# Shaping a nanobody against a DUF1801 protein

The surface this nanobody covers is a patch of strands edged by loops and short helical stretches, where greasy side chains mix with charged ones. It belongs to a DUF1801 domain-containing protein from Niabella. All structures here are computed, and every gain or loss in binding is a prediction, with no measurement behind it.

Target sequence: MNTPTIEHFLASYSIPVQQHAALLRQVILRQLPGISEQLDLPAKMIAYSYGPGYAGLVCVLLPSKKGLKLGFNKGPEIPDPEGLLQGTAKTTRYVVIDNQDQITSPGIAKLLAAALEQYKKRRAHLKQS

Starting nanobody: EVQLVESGGGLVQPGGSLRLSCAASGRTDDIFLYGWFRQAPGKGRELVASIDGDDDDTYYPDSVEGRFTISRDNAKRMVYLQMNSLRAEDTAVYYCAAKEGFWGIGGYDYWGQGTQVTVSS

Modelled complex:
């Protein structure tokens, strides 16, 4: 059986999740130039990365029956003056997506830009070492 | 921190059934995915089932779909793998795993010690 498309994967979730995910995918791809979008079916997530492994991963979309989350790799390192990030895990944080206005808001765009800047700092550090 | 302890492995005849159990302890509230993996001698680990920690959505690769069923009991903090119609090629060490962080494809954060399943004619 062929690997499903991201749209096929999302089709198993509620209509609001599908609509929010479609919009958020567009925002992510616009804000993170050249980033790769990959379905990780066993982890039930859509991963956004600039390279293989943990070091290249910037963010993920996490659909569920409860809704949609936008997860950030290295979340504690991301500046979050508006307090949008949630979670207590060691390395990750997430934003709960409740509505379309939130997805297109400056807050989400600012978090994505901050995550990109943190990735660039990691990349620059690795090249110097 | 999360600890996972598998049990229920053993010897079984082809066509038989076996149920594996995984006891989860520690800070399990942030686990969004549990999985069962297996590793046969000389092979890499492969995922055979996963279940969402919140809503019990499941995933199976083609090799086991229809024969294996993953389930959870939240009150007991248990994850189960029901294996039916077992075949010799299902012989492997089976591992329970949990994903809290957002690793690359296939990355899980916590692993149990493994339990041996042997299917012999």
């Amino acid at each position: 059986m062929n690997t499903p498309t991201i749209e096929h994967f999302l089709a198993s979730y509620s209509i609001p999740v599908q609509q929010h995910a479609a919009l958020l995918r567009q925002v992510i791809l616009r804000q993170l130039p050249g980033i790769s979008e990959q379905l990780d079916l066993p982890a039930k997530m859509i991963a956004y990365s600039y390279g293989p492994g943990y070091a290249g991963l910037v963010c993920v979309l996490l659909p569920s029956k409860k809704g949609l989350k936008l997860g950030f790799n290295k979340g504690p390192e991301i500046p979050d003056p508006e307090g949008l990030l949630q979670g207590t895990a060691k390395t990750t944080r997430y934003v709960v997506i409740d509505n379309q206005d939130q997805i297109t808001s400056p807050g989400i765009a600012k978090l994505l830009a901050a995550a990109l800047e943190q990735y660039k700092k990691r990349r620059a550090h690795l090249k110097q070492s | 921190e999360v600890q996972l302890v598998e049990s229920g492995g053993g010897l079984v005849q082809p066509g038989g059934s076996l149920r594996l159990s995984c006891a989860a302890s520690g800070r399990t509230d942030d686990i969004f995915l549990y999985g069962w993996f297996r590793q046969a001698p000389g092979k890499g680990r492969e995922l055979v089932a996963s279940i969402d920690g919140d809503d019990d959505d499941t995933y199976y690769p083609d090799s086991v779909e229809g024969r294996f069923t993953i389930s959870r009991d939240n009150a007991k903090r248990m994850v189960y793998l029901q294996m039916n119609s077992l075949r010799a090629e299902d012989t492997a060490v089976y591992y329970c795993a949990a994903k809290e962080g957002f690793w690359g494809i296939g990355g899980y954060d916590y692993w149990g010690q493994g339990t041996q399943v042997t299917v012999s004619s």

Numbering runs sequentially along each chain and follows no antibody scheme. CDR1, CDR2 and CDR3 are the nanobody's binding loops. Each design modifies the baseline, the best nanobody so far, and is compared with it.

## 1. Conservative changes in CDR2 and CDR3

The starting nanobody has no reliably modelled position on the target, so its contacts are unknown. What does Asp57Glu/Tyr59Phe/Phe102Val do for it?

The design ranks lower and is dropped. It too lacks a dependable pose, leaving no contacts to explain the result.

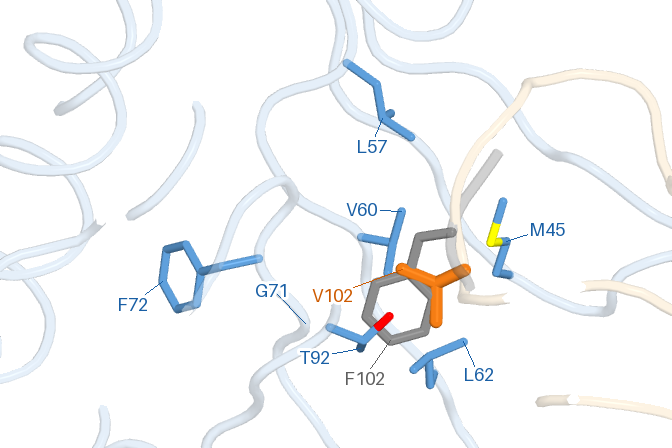
Phe102Val near target Met45, Val60 and Leu62, with the old side chain gray, the new one orange and target residues blue. Throughout, dashed lines are the polar contacts of just the one model drawn; the description keeps to bonds found in a majority of the models.

## 2. An acid and a tryptophan

Asp52Val/Trp103Phe removes a CDR2 charge and shrinks a CDR3 ring, neither with known contacts. How does the pair fare?

It ranks far higher and becomes the baseline. A pose emerges, with Val52 against target Ala43 and Lys44, and Phe103 against target Tyr54. Valine plausibly suits the methyl of alanine and the hydrocarbon stem of lysine, though the replacements cannot be credited separately.

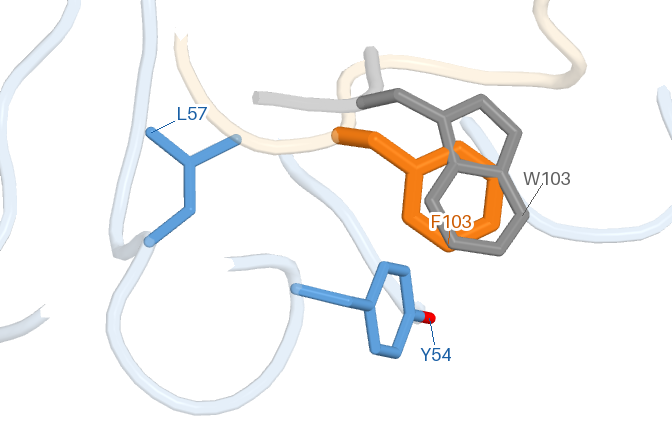
Trp103Phe beside target Tyr54 and Leu57.

## 3. One position in each loop

Binder Asp30 touches target Ala89 and hydrogen-bonds to the Lys90 backbone, while Thr58 bonds through its backbone to target Lys44. Phe102 nestles among target Val60, Leu62, Gly71, Phe72, Asn73 and Thr92. What follows from Asp30Trp/Thr58Gln/Phe102Ser?

The ranking falls far lower, and the pose shifts. Gln58 keeps its bond, but Trp30 only leans on Lys90, and Ser102 moves to target Tyr54. Serine is probably too small and polar for the largely greasy pocket it leaves.

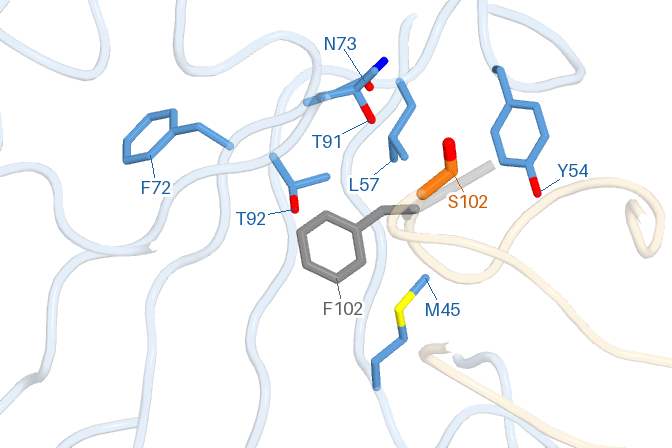
Phe102Ser with target Met45, Tyr54, Phe72 and Thr92.

## 4. Neighboring rings

Binder Asp57 rests on target Lys44, Phe102 in the pocket and Phe103 on target Tyr54. Where does Asp57Asn/Phe102Leu/Phe103Trp lead?

To a lower rank. Asn57 adds hydrogen bonds to target Tyr13 and the Pro63 backbone, but Leu102 only grazes Asn73, while Trp103 takes over part of the pocket. A neighboring ring seems an imperfect substitute for Phe102.

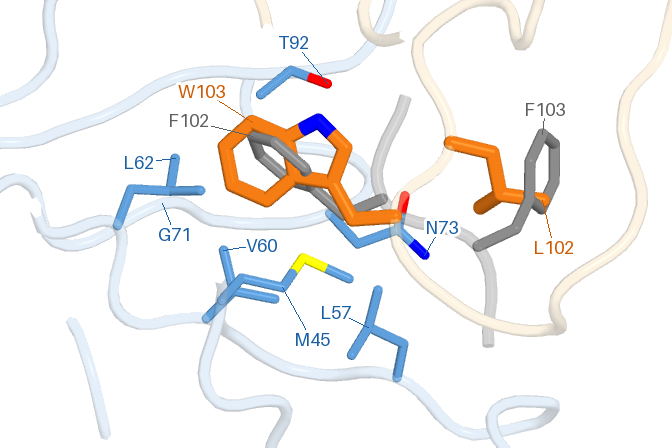
Phe102Leu/Phe103Trp among target Met45, Val60, Gly71 and Thr92.

## 5. Adding and removing carbon

Binder Gly53 and Asp54 have no lasting contacts, and Ile105 lies on target Gln38, Asp40 and Ala47. What does Gly53Val/Asp54Glu/Ile105Val bring?

This design ranks higher and is the new baseline. Glu54 forms a salt bridge with target Lys69 and both packs and hydrogen-bonds with Lys66. Val53 finds no steady partner, and Val105 gives up Ala47. Glutamate's longer reach toward the lysines is the likeliest contributor.

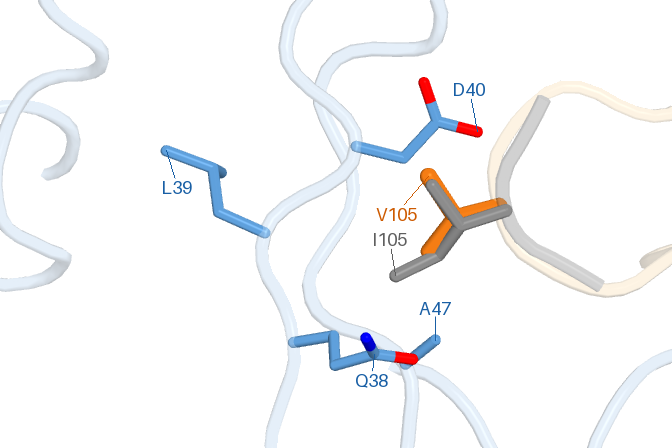
Ile105Val beside target Gln38, Asp40 and Ala47.

## 6. A hydroxyl and a positive charge

Binder Leu33 packs against target Ala43, and Gly104 brushes target Asp40 and Gly53. Does Leu33Thr/Gly104Arg matter?

The rank hardly moves, and the baseline stays. Thr33 and Arg104 both make only glancing contacts, suggesting room for variation at these positions.

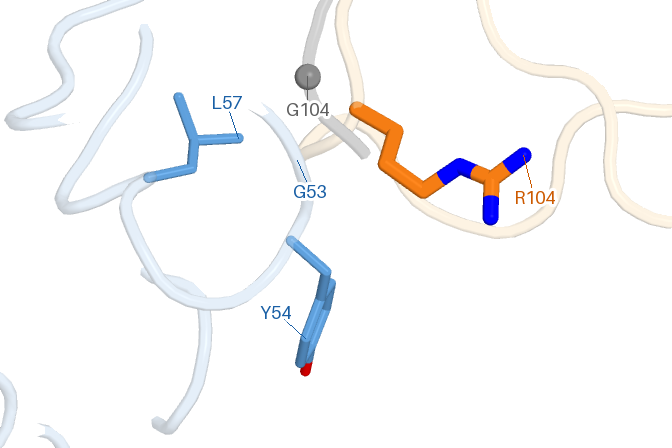
Gly104Arg near target Gly53, Tyr54 and Leu57.

## 7. Two CDR2 positions and a proline

Binder Asp55 sits against target Ser64 and Lys65, bonding to the latter's backbone. Tyr59 covers target Leu41 and Pro42, and Phe103 meets target Tyr54. What comes of Asp55His/Tyr59Ile/Phe103Pro?

It ranks far lower, with no trustworthy pose left. Losing the acid, losing the tyrosine ring or constraining CDR3 with proline could each be responsible.

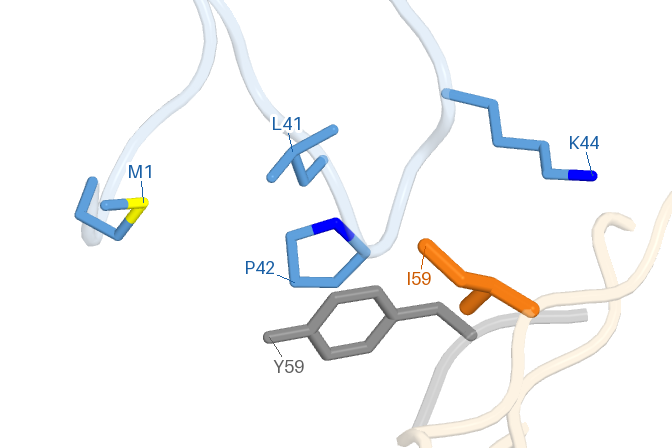
Tyr59Ile with target Leu41, Pro42 and Lys44.

## 8. Two bases in CDR3

Leu33Thr/Phe103Lys/Gly104Arg repeats design 6 and also replaces the ring that touches target Tyr54. What difference does the lysine make?

Very little: the design ranks level with the baseline, which is kept. Lys103 still packs on that tyrosine, presumably through its hydrocarbon stem. Comparison with design 6 suggests that position 103 need not be aromatic.

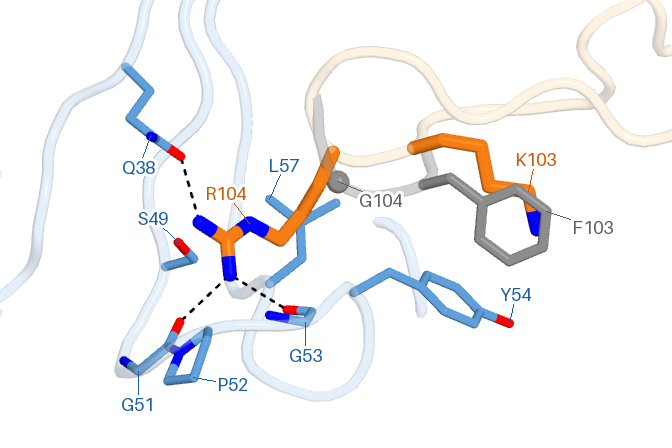
Phe103Lys/Gly104Arg near target Gly53, Tyr54 and Leu57.

## 9. The CDR3 glycines

Binder Gly101 skims target Thr91 and Thr92, and Gly104 skims target Asp40 and Gly53. What happens when Gly101Leu/Gly104Tyr adds bulk?

The ranking is much the same, so neither is kept. Leu101 reaches target Val60 and Leu62, and Tyr104 meets target Gly53. However, Phe102 loses Leu62 and Asp30 loses its bond to Lys90, so gains and losses may cancel.

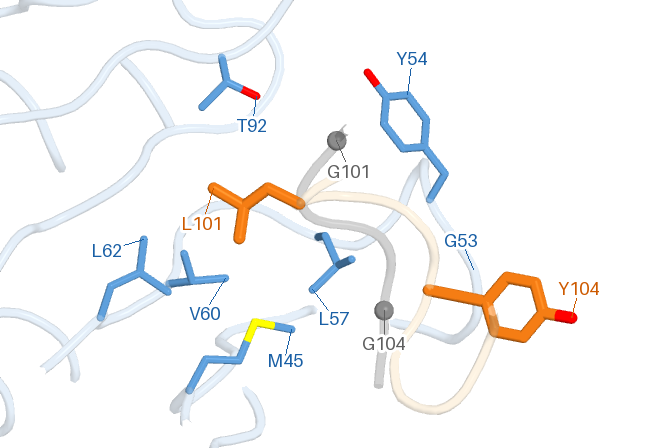
Gly101Leu/Gly104Tyr with target Gly53, Val60 and Leu62.

## 10. Two aspartates and a tyrosine

Binder Asp30 and Asp55 bond to the target backbone at Lys90 and Lys65, and Tyr59 covers Leu41 and Pro42. How does Asp30Pro/Asp55Trp/Tyr59His compare?

It ranks far lower and binds in a different modelled pose. Pro30 has no steady contact, His59 moves to target Lys44, and Trp55 enters the pocket that held Phe102. Removing several anchors probably undoes the original orientation.

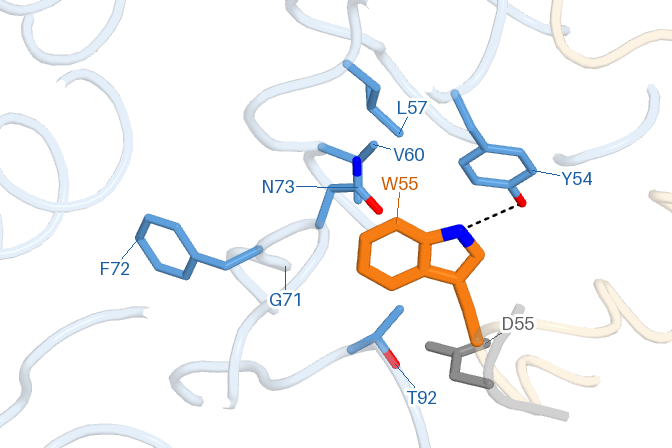
Asp55Trp near target Val60, Phe72 and Thr92, with the old binder overlaid on the new pose.

## 11. An isomer and a longer acid

Binder Leu33 touches target Ala43, and Asp57 touches target Lys44. What is the effect of Leu33Ile/Asp57Glu?

Mild as it looks, the pair ranks far lower. Both contacts survive, and Glu57 adds a hydrogen bond to target Tyr13. Nearby, though, Ser50, Glu54 and Asp55 each lose a contact. The longer acid may unsettle CDR2, but the contacts do not fully explain so large a drop.

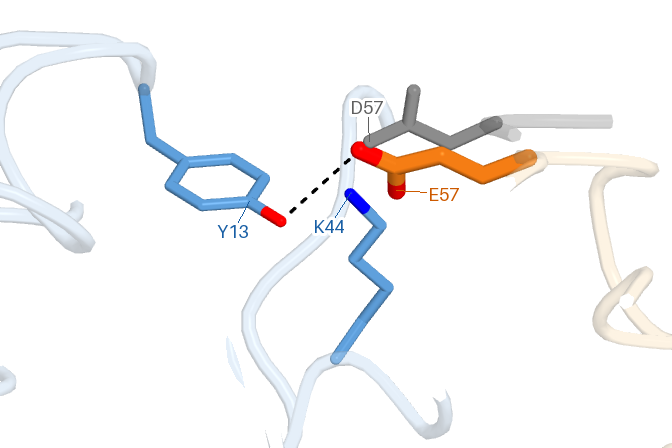
Asp57Glu beside target Tyr13 and Lys44.

## 12. Two valines and a glycine

Binder Val52 packs on target Lys44, Gly104 lightly touches target Asp40 and Gly53, and Val105 lies on Gln38 and Asp40. What does Val52Asp/Gly104Asp/Val105Ile do?

The result ranks far lower. Ile105 regains target Ala47 and Asp104 stays peripheral, but Asp52 makes no stable contact. Together with design 2, this points to a nonpolar preference at 52, although Asp104 might also repel target Asp40.

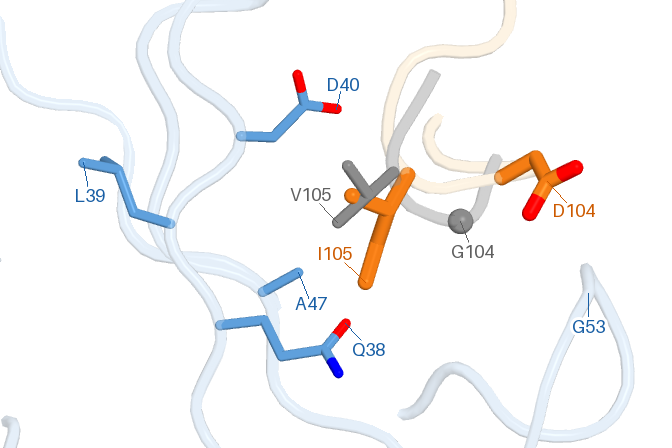
Gly104Asp/Val105Ile with target Gln38, Asp40, Ala47 and Gly53.

## 13. Rings and a methionine

Binder Leu33 meets target Ala43, Glu54 engages target Lys66 and Lys69, and Phe103 rests on target Tyr54. How does Leu33Phe/Glu54Tyr/Phe103Met perform?

It lands far lower in the ranking. Phe33 adds target Pro42 and Met103 keeps its partner. The binder's new Tyr54 touches target Ser64 and Lys69 but cannot form a salt bridge, and Asp55 lets go of Lys65. A weaker hold on the lysines is a likely cause.

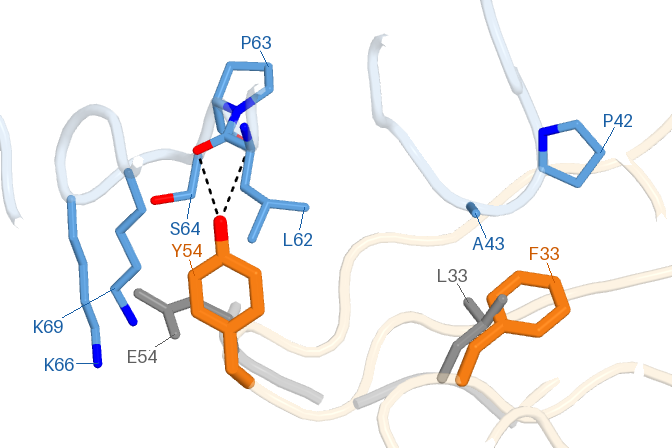
Leu33Phe/Glu54Tyr among target Pro42, Ala43, Lys66 and Lys69.

## 14. A serine out, a serine in

Binder Ser50 hydrogen-bonds to the backbone of target Pro42, Asp30 bonds to that of Lys90, and Phe103 touches target Tyr54. What about Asp30Ser/Ser50Leu/Phe103Leu?

This ranks far lower, with a displaced pose. Leu103 keeps its partner, but positions 30 and 50 both lose their bonds. Leu50 now occupies target Ala43 and Lys44, and Val52 loses Lys44, which suggests crowding.

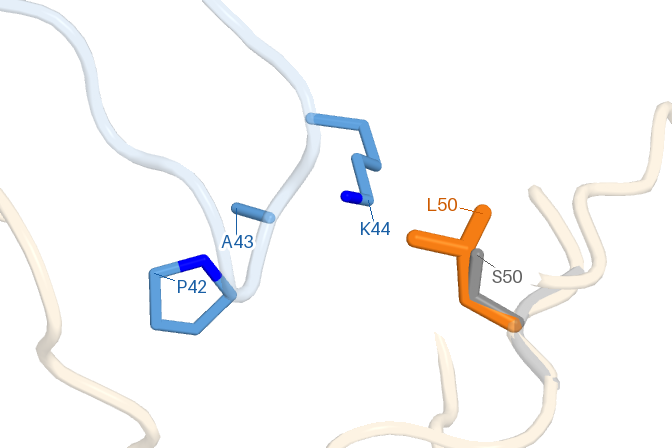
Ser50Leu near target Pro42, Ala43 and Lys44, with the old binder overlaid on the new pose.

## 15. Two smaller side chains, one larger

Binder Leu33 touches target Ala43, Phe102 fills the pocket, and Gly106 bonds through its backbone to target Asp40. Where does Leu33Ala/Phe102Val/Gly106Asn rank?

Lower than the baseline. Asn106 preserves the bond, but Ala33 loses contact. Val102 reaches target Met45, Val60 and Leu62 while missing Gly71, Phe72 and Thr92, so it appears to fill the pocket only partly.

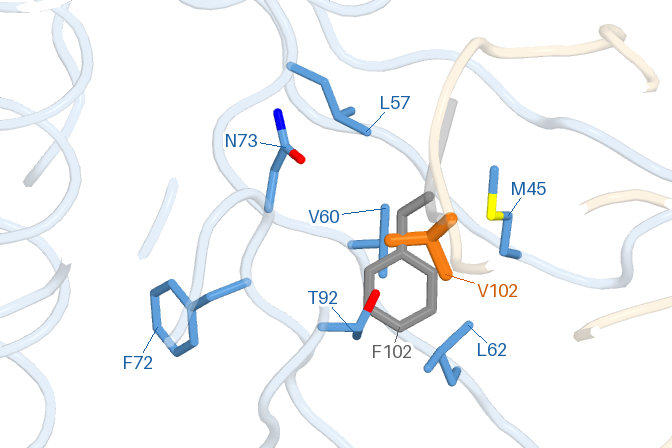
Phe102Val among target Met45, Val60, Leu62 and Phe72.

## 16. A CDR1 pair and position 103

Binder Phe32 and Leu33 both lean on target Ala43, and Phe103 on target Tyr54. How does Phe32Ile/Leu33Val/Phe103Arg turn out?

It ranks higher and takes over as the baseline. Ile32 has no lasting contact, while Val33 and Arg103 keep the old partners. Arginine's flat, charged tip can stack on tyrosine, but the contacts do not show which replacement helps.

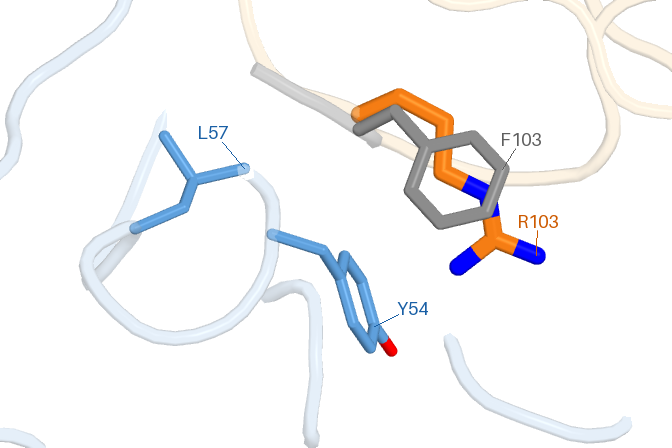
Phe103Arg beside target Tyr54 and Leu57.

## 17. Three polar side chains

Binder Val52 covers target Ala43 and Lys44, Phe102 holds the pocket, and Val105 lies on target Gln38 and Asp40. What does Val52Asn/Phe102Ser/Val105Lys yield?

A far lower rank. Asn52 and Lys105 gain hydrogen bonds to the target backbone at Ala43 and Leu39, but Ser102 abandons the pocket for target Tyr54, which Arg103 loses. The new bonds apparently cannot repay the lost nonpolar packing.

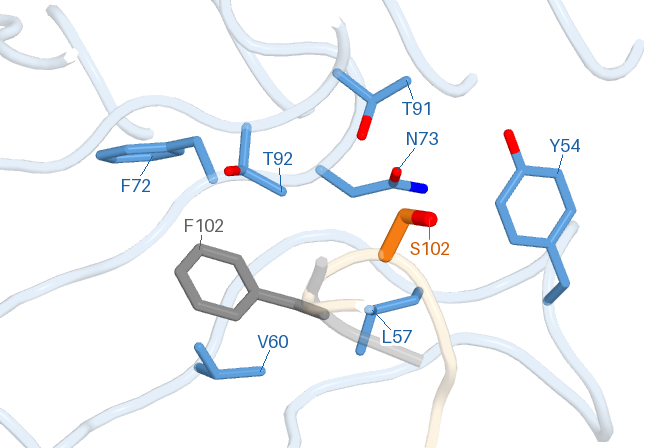
Phe102Ser with target Tyr54, Val60, Phe72 and Thr92.

## 18. An acid and a proline in CDR3

Binder Gly104 grazes target Asp40 and Leu57, and Val105 packs on Gln38 and Asp40. What changes with Gly104Glu/Val105Pro?

The design ranks about even, and the baseline stands. Glu104 bonds to the backbone of target Tyr54 and Pro105 adds Ala47, but Gly106 loses its bond to Asp40, perhaps offsetting both.

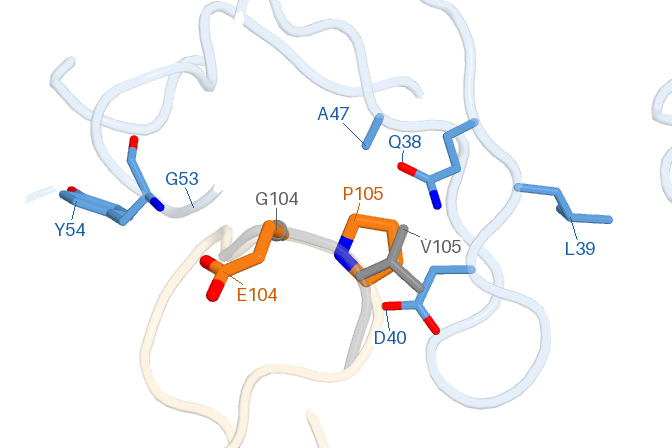
Gly104Glu/Val105Pro with target Gln38, Asp40, Ala47 and Tyr54.

## What this target wants

Design 16 is the best overall. It ranks far higher than the start, has a confidently predicted interface and carries Phe32Ile/Leu33Val/Asp52Val/Gly53Val/Asp54Glu/Trp103Arg/Ile105Val.

Final nanobody: EVQLVESGGGLVQPGGSLRLSCAASGRTDDIIVYGWFRQAPGKGRELVASIVVEDDDTYYPDSVEGRFTISRDNAKRMVYLQMNSLRAEDTAVYYCAAKEGFRGVGGYDYWGQGTQVTVSS

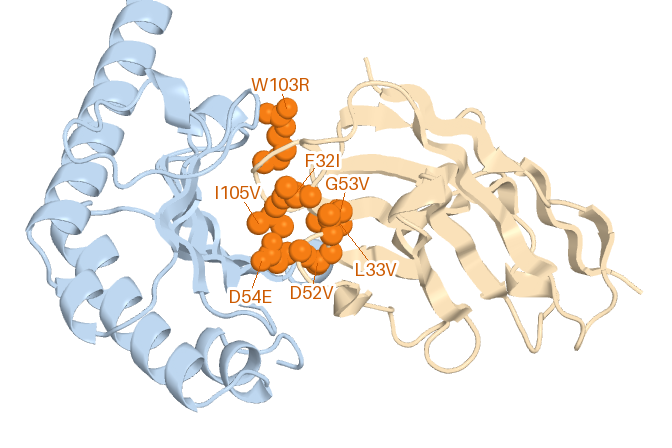
The whole final complex, with the target pale blue, the binder pale orange and side chains that differ from the start as orange spheres.

The predictions favor phenylalanine at binder position 102, filling the pocket around target Val60, Leu62 and Phe72; every design with a smaller residue there ranks lower. They also favor close packing along target Leu41 to Lys44, supplied by Val33, framework Leu47, a small hydrogen-bonding Ser50, nonpolar Val52 and aromatic Tyr59.

Around this core, acids suit the target's lysines: Glu54 at Lys66 and Lys69, Asp55 at Lys65, Asp57 at Lys44 and Asp30 at the Lys90 backbone. Binder Lys99 pairs with target Asp40, and the backbones of Thr58 and Gly106 add hydrogen bonds. Arginine, lysine or phenylalanine at 103 can rest on target Tyr54, while positions 104 and 105 allow some variety.

Because replacements come in groups, these preferences remain inferences. The predictions argue against shrinking 102, making 52 polar, enlarging 50 or giving up the acids, even in exchange for new contacts elsewhere.